# A nanobody against a bacterial GNAT family acetyltransferase

A proline set in a helix marks this site on a bacterial GNAT family acetyltransferase. The binder is a 118-residue nanobody, numbered sequentially along its chain rather than by an antibody scheme. Every structure and outcome here is computed, and none is measured.

Target: MEIRDVTSADIPAAVILWSRVGLTRPWNPPETDLQRALDGPTSTVLGAFDGERGLVGTAMVGHDGHRGWIYYLAVDSGHRSTGLGRQLMAAAETWLRAEGAVKVQLMIRSGNDAVLGFYDHLGYEDSDVQVRSKWLDR

Starting nanobody: QVQLQESGGGLVQAGGSLRLSCAASAATVSINLMGWYRQAPGKERAAAAAAARDGDTYAADSVKGRFTISRDNAKNTVYLQMNSLKPEDTAVYYCAAYTYGGRAKYYWGQGTQVTVSS

Here is the predicted structure of the unmutated complex.
């Protein structure tokens, strides 16, 4: 298993993986987000590459001058319960530490309580905040 | 080493159709992903469509509903059916294959020109 930055050539593999695991939505095209994360000076997308199956996991990671953030944590169904999710999170945290970040945050969709134990075990705590959003292109 | 042979490009009027094919000639390796990338004049190369070995596919938003990718794993061949072609589809289309072998390794064809006249 190799964990490295994905490249623009990897976009189809990453989008296929994200669709398989239910991370894509019709109103939020993922390839634009991926390309911007790769192009940006304060962000990247890490990929886990299996010599037999190819791209089997991702983590999008970046920082905004205040906090680190993780998005698009994806693990192929055949690699769940193998520790790959933990490995991807550890790699993202290592990347953020090298970038000078001291705190990392993520969002968990309402109703996805099944993953709370996973993040709790990794030391992620409830931030006791609400996320508010507004579309800027509508 | 994998060599890719593209065919099927050409000149077509807007609204027309073309079918591209790409065969991998060194098929002793397993090919995880095969697909088509295109480079329009003055633009960077971008993915158009791709097919994983297990049948899952990708299509860029700009071609969804118009382009259909299919793959014959026994022949290591990928096909791109391009319908309802538009002048903005004009580009050099490159076949690409990703092989097993640790780090992701992409092999590229020489490219085939698709020109859509208005």
């Amino acid at each position: 298993m190799e964990i490295r930055d994905v490249t623009s050539a990897d976009i189809p593999a990453a989008v296929i993986l994200w669709s398989r695991v239910g991370l894509t939505r019709p109103w939020n095209p993922p390839e634009t987000d991926l390309q911007r994360a790769l192009d940006g000076p304060t962000s990247t997308v890490l990929g886990a590459f299996d010599g037999e199956r190819g791209l089997v996991g991702t983590a999008m990671v970046g920082h905004d001058g205040h906090r680190g953030w993780i998005y698009y944590l994806a693990v192929d169904s055949g690699h769940r319960s193998t520790g790959l999710g933990r490995q991807l999170m550890a790699a993202a945290e290592t990347w953020l530490r090298a970038e000078g970040a001291v705190k990392v945050q993520l969002m968990i969709r309402s109703g996805n309580d099944a993953v709370l134990g996973f993040y709790d075990h990794l030391g992620y705590e409830d931030s006791d905040v609400q996320v508010r959003s507004k579309w800027l292109d509508r | 080493q994998v060599q890719l042979q593209e065919s099927g490009g050409g000149l077509v009027q807007a609204g027309g159709s073309l079918r591209l094919s790409c065969a991998a000639s060194a098929a002793t390796v397993s090919i995880n992903l095969m697909g088509w990338y295109r480079q329009a004049p003055g633009k960077e190369r971008a993915a158009a469509a791709a097919a994983a070995r297990d049948g899952d596919t990708y299509a860029a938003d700009s071609v969804k509903g118009r382009f259909t990718i299919s793959r014959d794993n026994a022949k290591n061949t990928v096909y791109l059916q391009m319908n309802s072609l538009k002048p903005e589809d004009t580009a050099v289309y490159y076949c690409a294959a990703y092989t097993y072998g640790g780090r992701a390794k992409y092999y590229w064809g020489q490219g085939t020109q698709v020109t859509v006249s208005s």

The proline is target P12, covered at the start by binder Y37, A47, A50 and Y58. Nearby, CDR2 meets target I16 and R20, while CDR1 and CDR3 reach the target's turn from G51 to G54. Each trial modifies the baseline, meaning the best design so far.

## CDR3 and its surroundings

Trial 1 changes the binder's T to N at position 28 in CDR1 and G to S at position 102 in CDR3. T28 has no lasting contact, and G102 only grazes target G51. Modeling suggests that the binder gains affinity, and both substitutions enter the baseline. Neither new residue engages the target steadily, but binder G101 gains a backbone hydrogen bond to target G51, while binder Y98 leaves target G54. The loop may settle differently, though neither substitution can be credited alone.

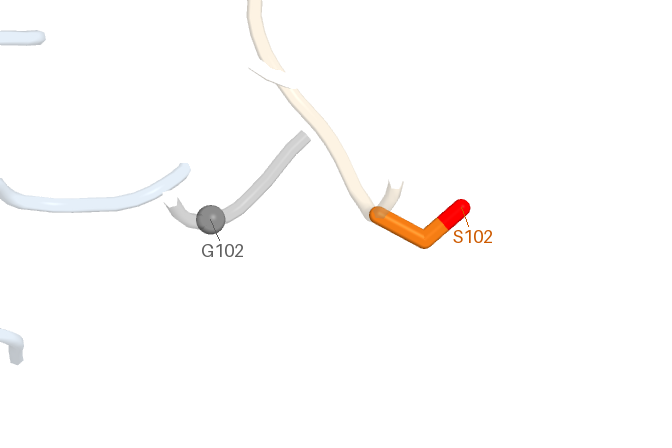
G to S at position 102, with the old side chain gray and the new orange; target residues, blue in other close-ups, are too distant to appear. The close-ups each come from a single predicted structure, whose polar contacts are dashed; the text follows the consensus of the predictions, so the two can differ.

Trial 2 changes Y to F at binder position 100, which lies against target E52, R53 and G54. We expect weaker binding, so the tyrosine stays. Phenylalanine packs against the same residues, and the contacts do not explain the cost of removing the hydroxyl.

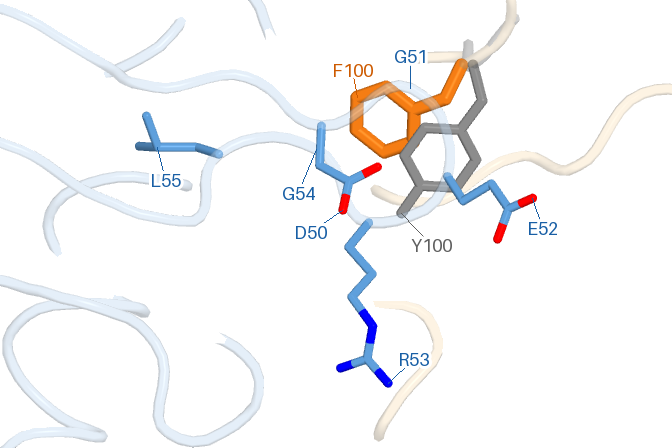
Y to F at position 100, beside target E52, R53 and G54.

Trial 3 changes Y to D at binder position 106. The tyrosine rests on target A9 and D10, hydrogen bonding to D10 and to the backbone of A9. Interaction is predicted to be strongly disfavoured, and the substitution is dropped. The variant cannot be placed reliably on the target, plausibly because it brings a negative charge up to target D10.

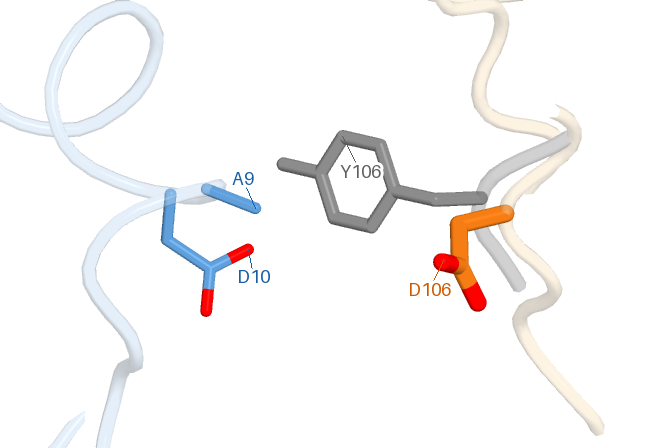
Y to D at position 106, overlaid on the earlier pose near target A9 and D10.

Trial 4 changes R to K at binder position 103. The arginine pairs with target E2 in the starting design but has no stable partner in the baseline. Predicted binding rises, and K103 is carried forward. The lysine has no regular partner either, leaving the gain unexplained.

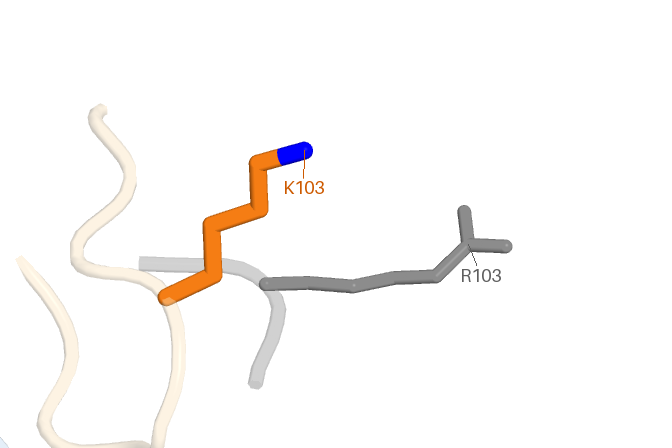
R to K at position 103, with no target residue close enough to draw.

## Between the helix and the turn

Trial 5 changes the binder's A to Y at position 52 in CDR2 and Y to G at position 100. The alanine just reaches target I16 and R20, while the tyrosine packs against target E52 and R53. The modelled hold tightens, and both substitutions are kept. Binder Y52 now covers target I16, G100 only brushes target G51, and binder D54 gains a salt bridge to target R53. Better burial of the isoleucine could contribute, as could extra room for R53, but the pairing prevents separating them.

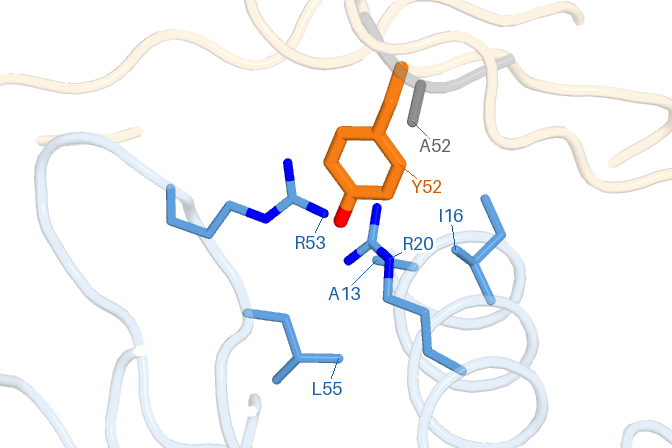
A to Y at position 52, among target A13, I16, R20, R53 and L55.

Trial 6 changes S to R at binder position 30, a CDR1 residue with no consistent target contact. The variant is expected to bind more weakly than the baseline and is set aside. The arginine finds no partner, so the contacts offer no reason for the loss.

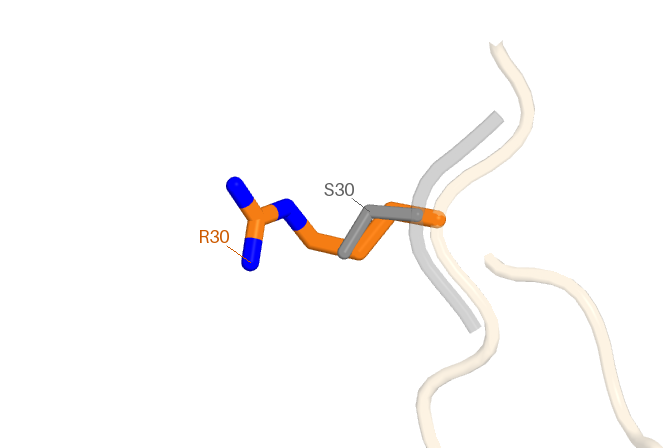
S to R at position 30, with no target residue near enough to show.

## The near end of the helix

Trial 7 changes Y to S at binder position 106, replacing the ring that packs and hydrogen bonds at target A9 and D10. Modeling suggests that affinity is roughly retained, and the baseline keeps Y106.

Serine preserves the bond to the A9 backbone and touches target A9 and P12 as the pose shifts. Binder Y37 moves its hydrogen bond from the backbone of target A9 to that of P12, and binder A47 loses P12. Meanwhile, binder L33 meets target A13, and binder N32 bonds to the backbone of target E52. A small neutral residue can evidently be accommodated, suggesting that aspartate's problem is charge more than size.

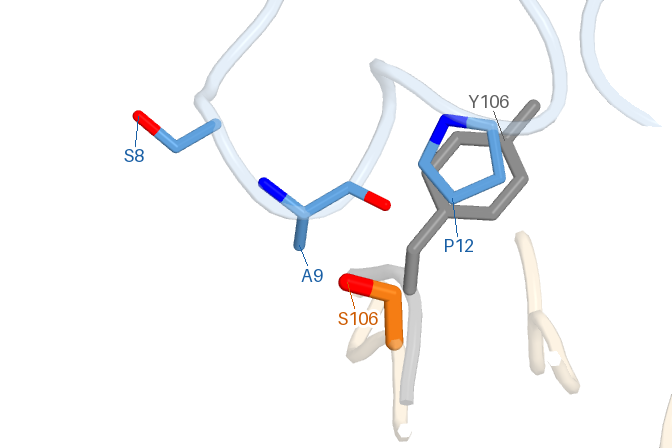
Y to S at position 106 near target S8, A9 and P12, with the old binder overlaid on the new pose.

## CDR2 and the target's arginines

Trial 8 changes the binder's D to E at position 54 and Y to W at position 58. D54 forms salt bridges with target R20 and R53. Y58 lies across target P12, V15, I16 and E31, hydrogen bonding to E31. We expect much weaker binding, and neither substitution is kept. Tryptophan maintains the packing without the hydrogen bond, while glutamate loses the salt bridges despite its charge. The longer acid may be poorly positioned, though either change could be responsible.

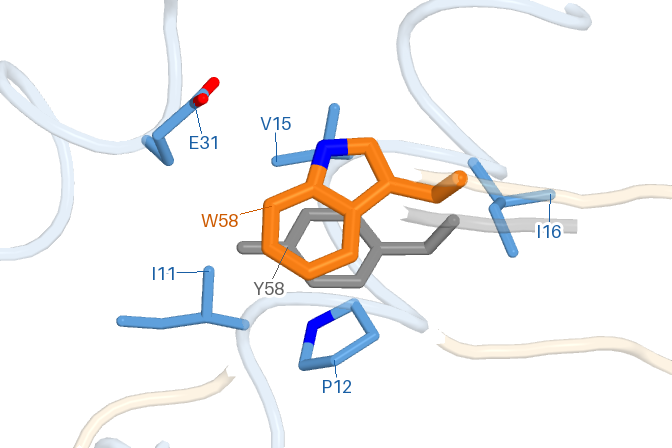
Y to W at position 58, beside target P12, V15, I16 and E31.

Trial 9 changes the binder's Y to R at position 52 and D to T at position 54, removing the ring on target I16 and the acid between target R20 and R53. Interaction is predicted to be heavily disfavoured, so the baseline stands. Binder R52 still touches I16 and bonds to the R53 backbone, but sits close to the positive R20. Binder T54 makes no lasting contact. Repulsion and lost salt bridges probably both contribute.

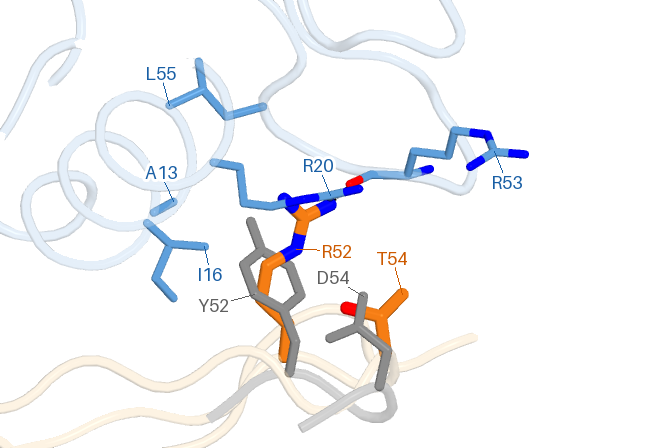
Y to R at position 52 and D to T at position 54, near target I16, R20 and R53.

Trial 10 changes only D to K at binder position 54, the partner of target R20 and R53. Predicted binding drops sharply, and the aspartate stays. The lysine lands near target R53, and binder Y106 loses its packing on target D10. Turning attraction into repulsion is the likely cause, which supports an acid at this position.

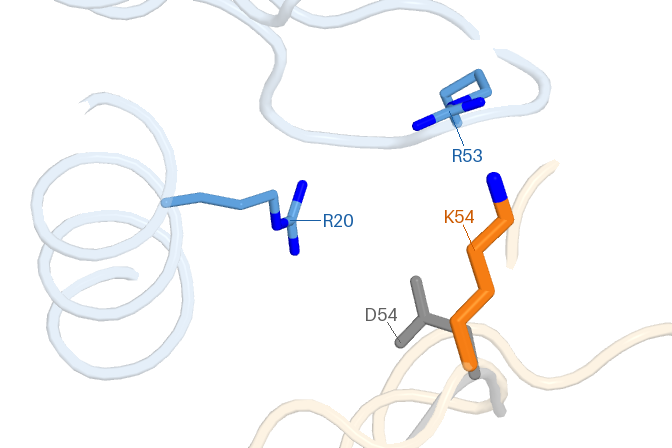
D to K at position 54, with target R20 and R53.

Trial 11 changes Y to L at binder position 52, which covers target I16. The computed hold is essentially unchanged, and Y52 remains. Leucine covers I16 too, and binder Y98 gains a hydrogen bond to target R4. Hydrophobic bulk therefore seems sufficient here, with no need for a ring.

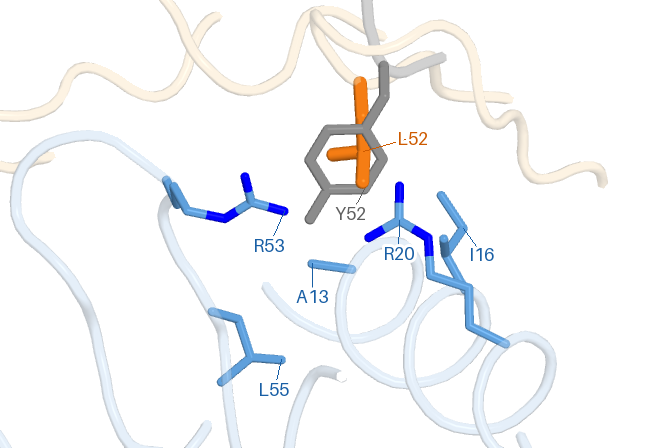
Y to L at position 52, among target A13, I16, R20, R53 and L55.

## The flanks of the interface

Trial 12 changes the binder's T to P at position 57 and Y to E at position 106. T57 makes glancing contact with target I16, while Y106 packs and hydrogen bonds at target A9 and D10. The variant is expected to bind far more weakly and is discarded. No dependable pose emerges. Another acid beside target D10 fits the aspartate result, although proline could also distort the CDR2 backbone.

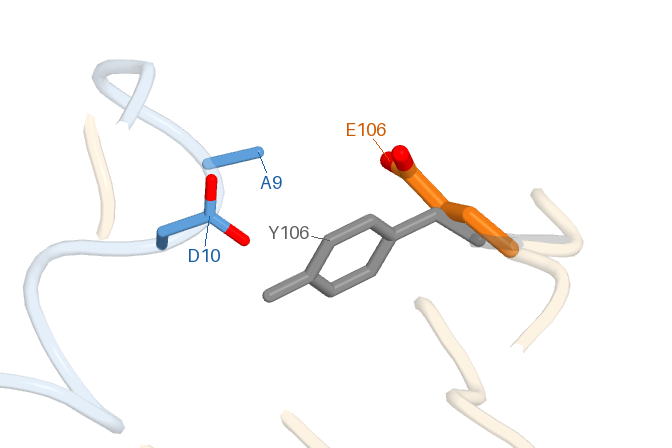
Y to E at position 106, overlaid on the earlier pose near target A9 and D10.

Trial 13 changes G to K at binder position 101, whose backbone hydrogen bonds to that of target G51. Modeling suggests a loss of affinity, so glycine is retained. Lysine keeps the backbone bond and adds a salt bridge to target E52, but binder D54 loses its bridge to target R53. The exposed new charge pair may be worth too little to offset the loss of glycine's backbone freedom.

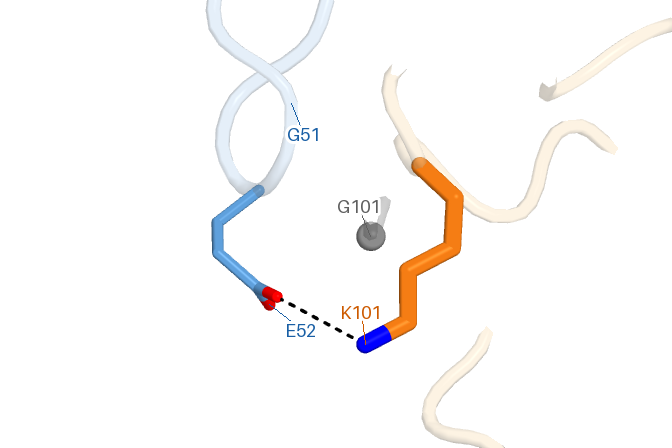
G to K at position 101, beside target G51 and E52.

Trial 14 changes G to L at binder position 100, where glycine scarcely reaches target G51. We expect stronger binding, and L100 joins the baseline. Leucine packs against target E52 and R53, and binder Y52 extends its contact to target R20. Binder D54 loses target R53 and binder Y58 loses target E31, so those contacts appear dispensable. The added packing probably helps, but phenylalanine's result shows that hydrophobicity alone is no rule for this position.

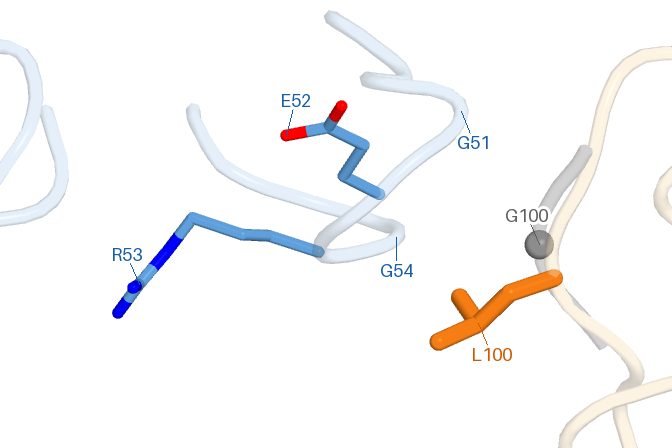
G to L at position 100, against target G51, E52, R53 and G54.

## The helix face and its borders

Trial 15 changes the binder's Y to K at position 52 and Y to H at position 58. Y52 covers target I16 and R20, and Y58 covers target P12, V15 and I16. Interaction is predicted to be strongly disfavoured, and both tyrosines stay. The complex has no trustworthy arrangement. Lysine would put positive charge near R20, and histidine would offer the greasy helix face a smaller, more polar ring, but their effects cannot be separated.

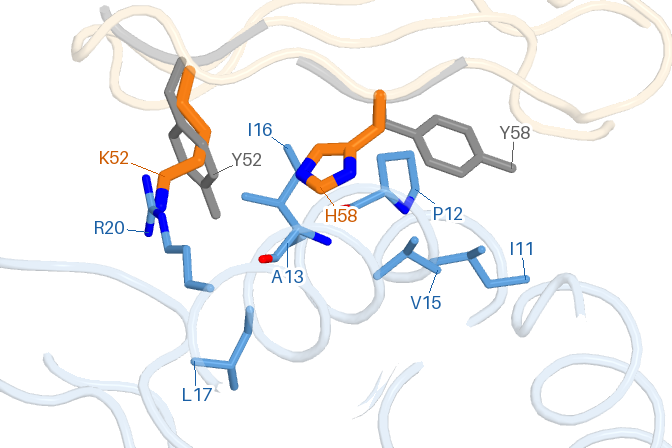
Y to H at position 58 and Y to K at position 52, overlaid on the earlier pose near target P12, V15, I16 and R20.

Trial 16 changes only Y to R at binder position 58, over target P12, V15 and I16. Predicted binding falls steeply, and the substitution is rejected. The binder's placement becomes uncertain, probably because a flexible, charged side chain is a poor cover for this nonpolar patch.

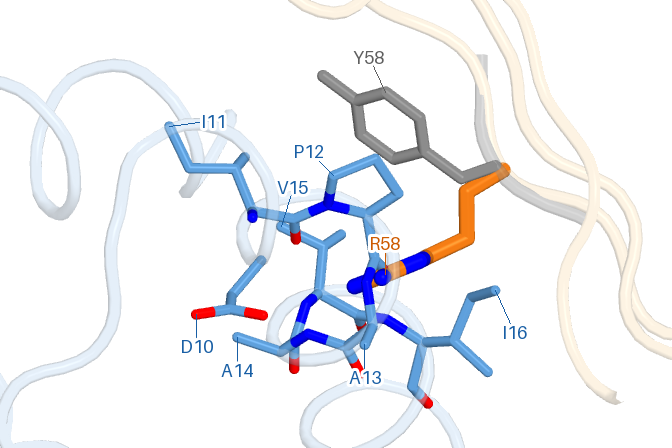
Y to R at position 58, overlaid on the earlier pose near target P12, V15 and I16.

Trial 17 changes N to Y at binder position 32 in CDR1, which hydrogen bonds to the backbone of target R53. The modelled hold loosens greatly, so asparagine stays. No convincing pose is found. The ring may be too large for the space and unable to reproduce the short amide's bond.

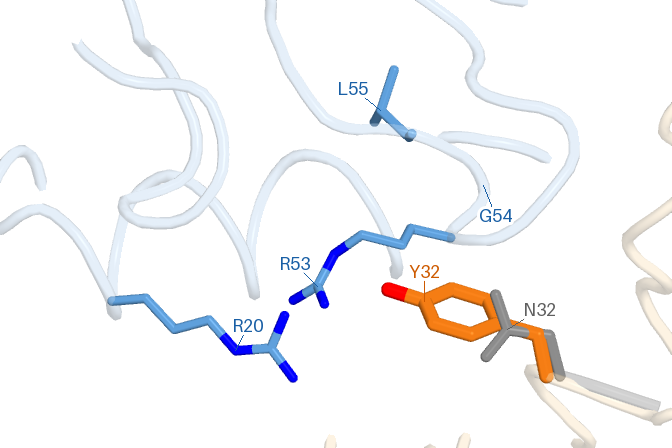
N to Y at position 32, overlaid on the earlier pose near target R20, R53, G54 and L55.

Trial 18 changes the binder's D to M at position 56 and Y to Q at position 98. D56 packs against target I16 and R20 and forms a salt bridge with R20, while Y98 skims target R4, F49 and G54. The variant is expected to bind more weakly and is not adopted. Methionine keeps the packing without the bridge, and glutamine only grazes target D10. Binder A104 gains target F49, while binder Y52 loses target R20. Weaker engagement of R20 is a plausible cause, though position 98 may share it.

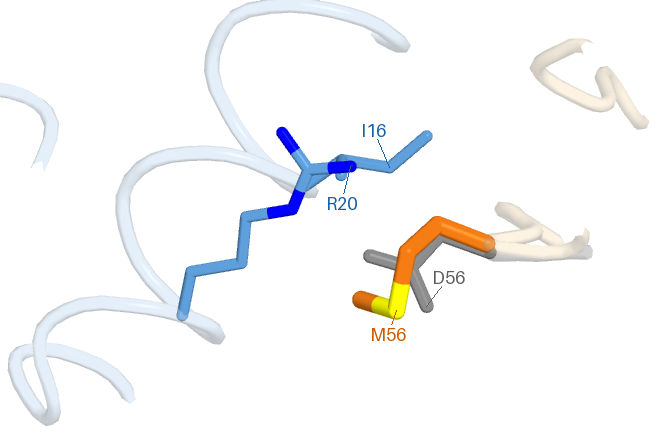
D to M at position 56, beside target I16 and R20.

## What this target wants

The best design is the baseline from trial 14, carrying N28, Y52, L100, S102 and K103. It is predicted to bind far better than the start, with a confidently modelled interface.

Final nanobody: QVQLQESGGGLVQAGGSLRLSCAASAANVSINLMGWYRQAPGKERAAAAAAYRDGDTYAADSVKGRFTISRDNAKNTVYLQMNSLKPEDTAVYYCAAYTLGSKAKYYWGQGTQVTVSS

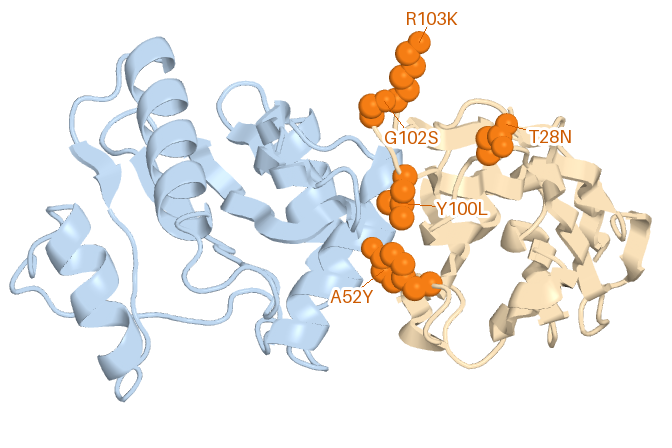
The final complex, with the target pale blue, the binder pale orange and side chains that differ from the start as orange spheres.

The predictions favor nonpolar cover for target P12, V15 and I16. Binder Y58 is best left as tyrosine, and position 52 takes tyrosine or leucine. Framework residues Y37, A47 and A50 also cover target P12, though none is varied here. Target R20 is best met by aspartates at binder positions 54 and 56, with the clearer evidence at 54.

At the target's turn, the predictions favor a compact hydrogen-bonding asparagine at binder position 32, leucine at 100 and glycine at 101. Beside target A9 and D10, binder position 106 suits a neutral hydroxyl-bearing residue, either tyrosine or, with a shifted pose, serine. Binder N28, S102 and K103 accompany predicted gains without steady contacts of their own.

The features to avoid are an acid at binder position 106, positive charge in CDR2 near the target's arginines or its nonpolar helix face, and a bulky ring at position 32. An added salt bridge, as lysine at 101 shows, does not by itself improve predicted binding.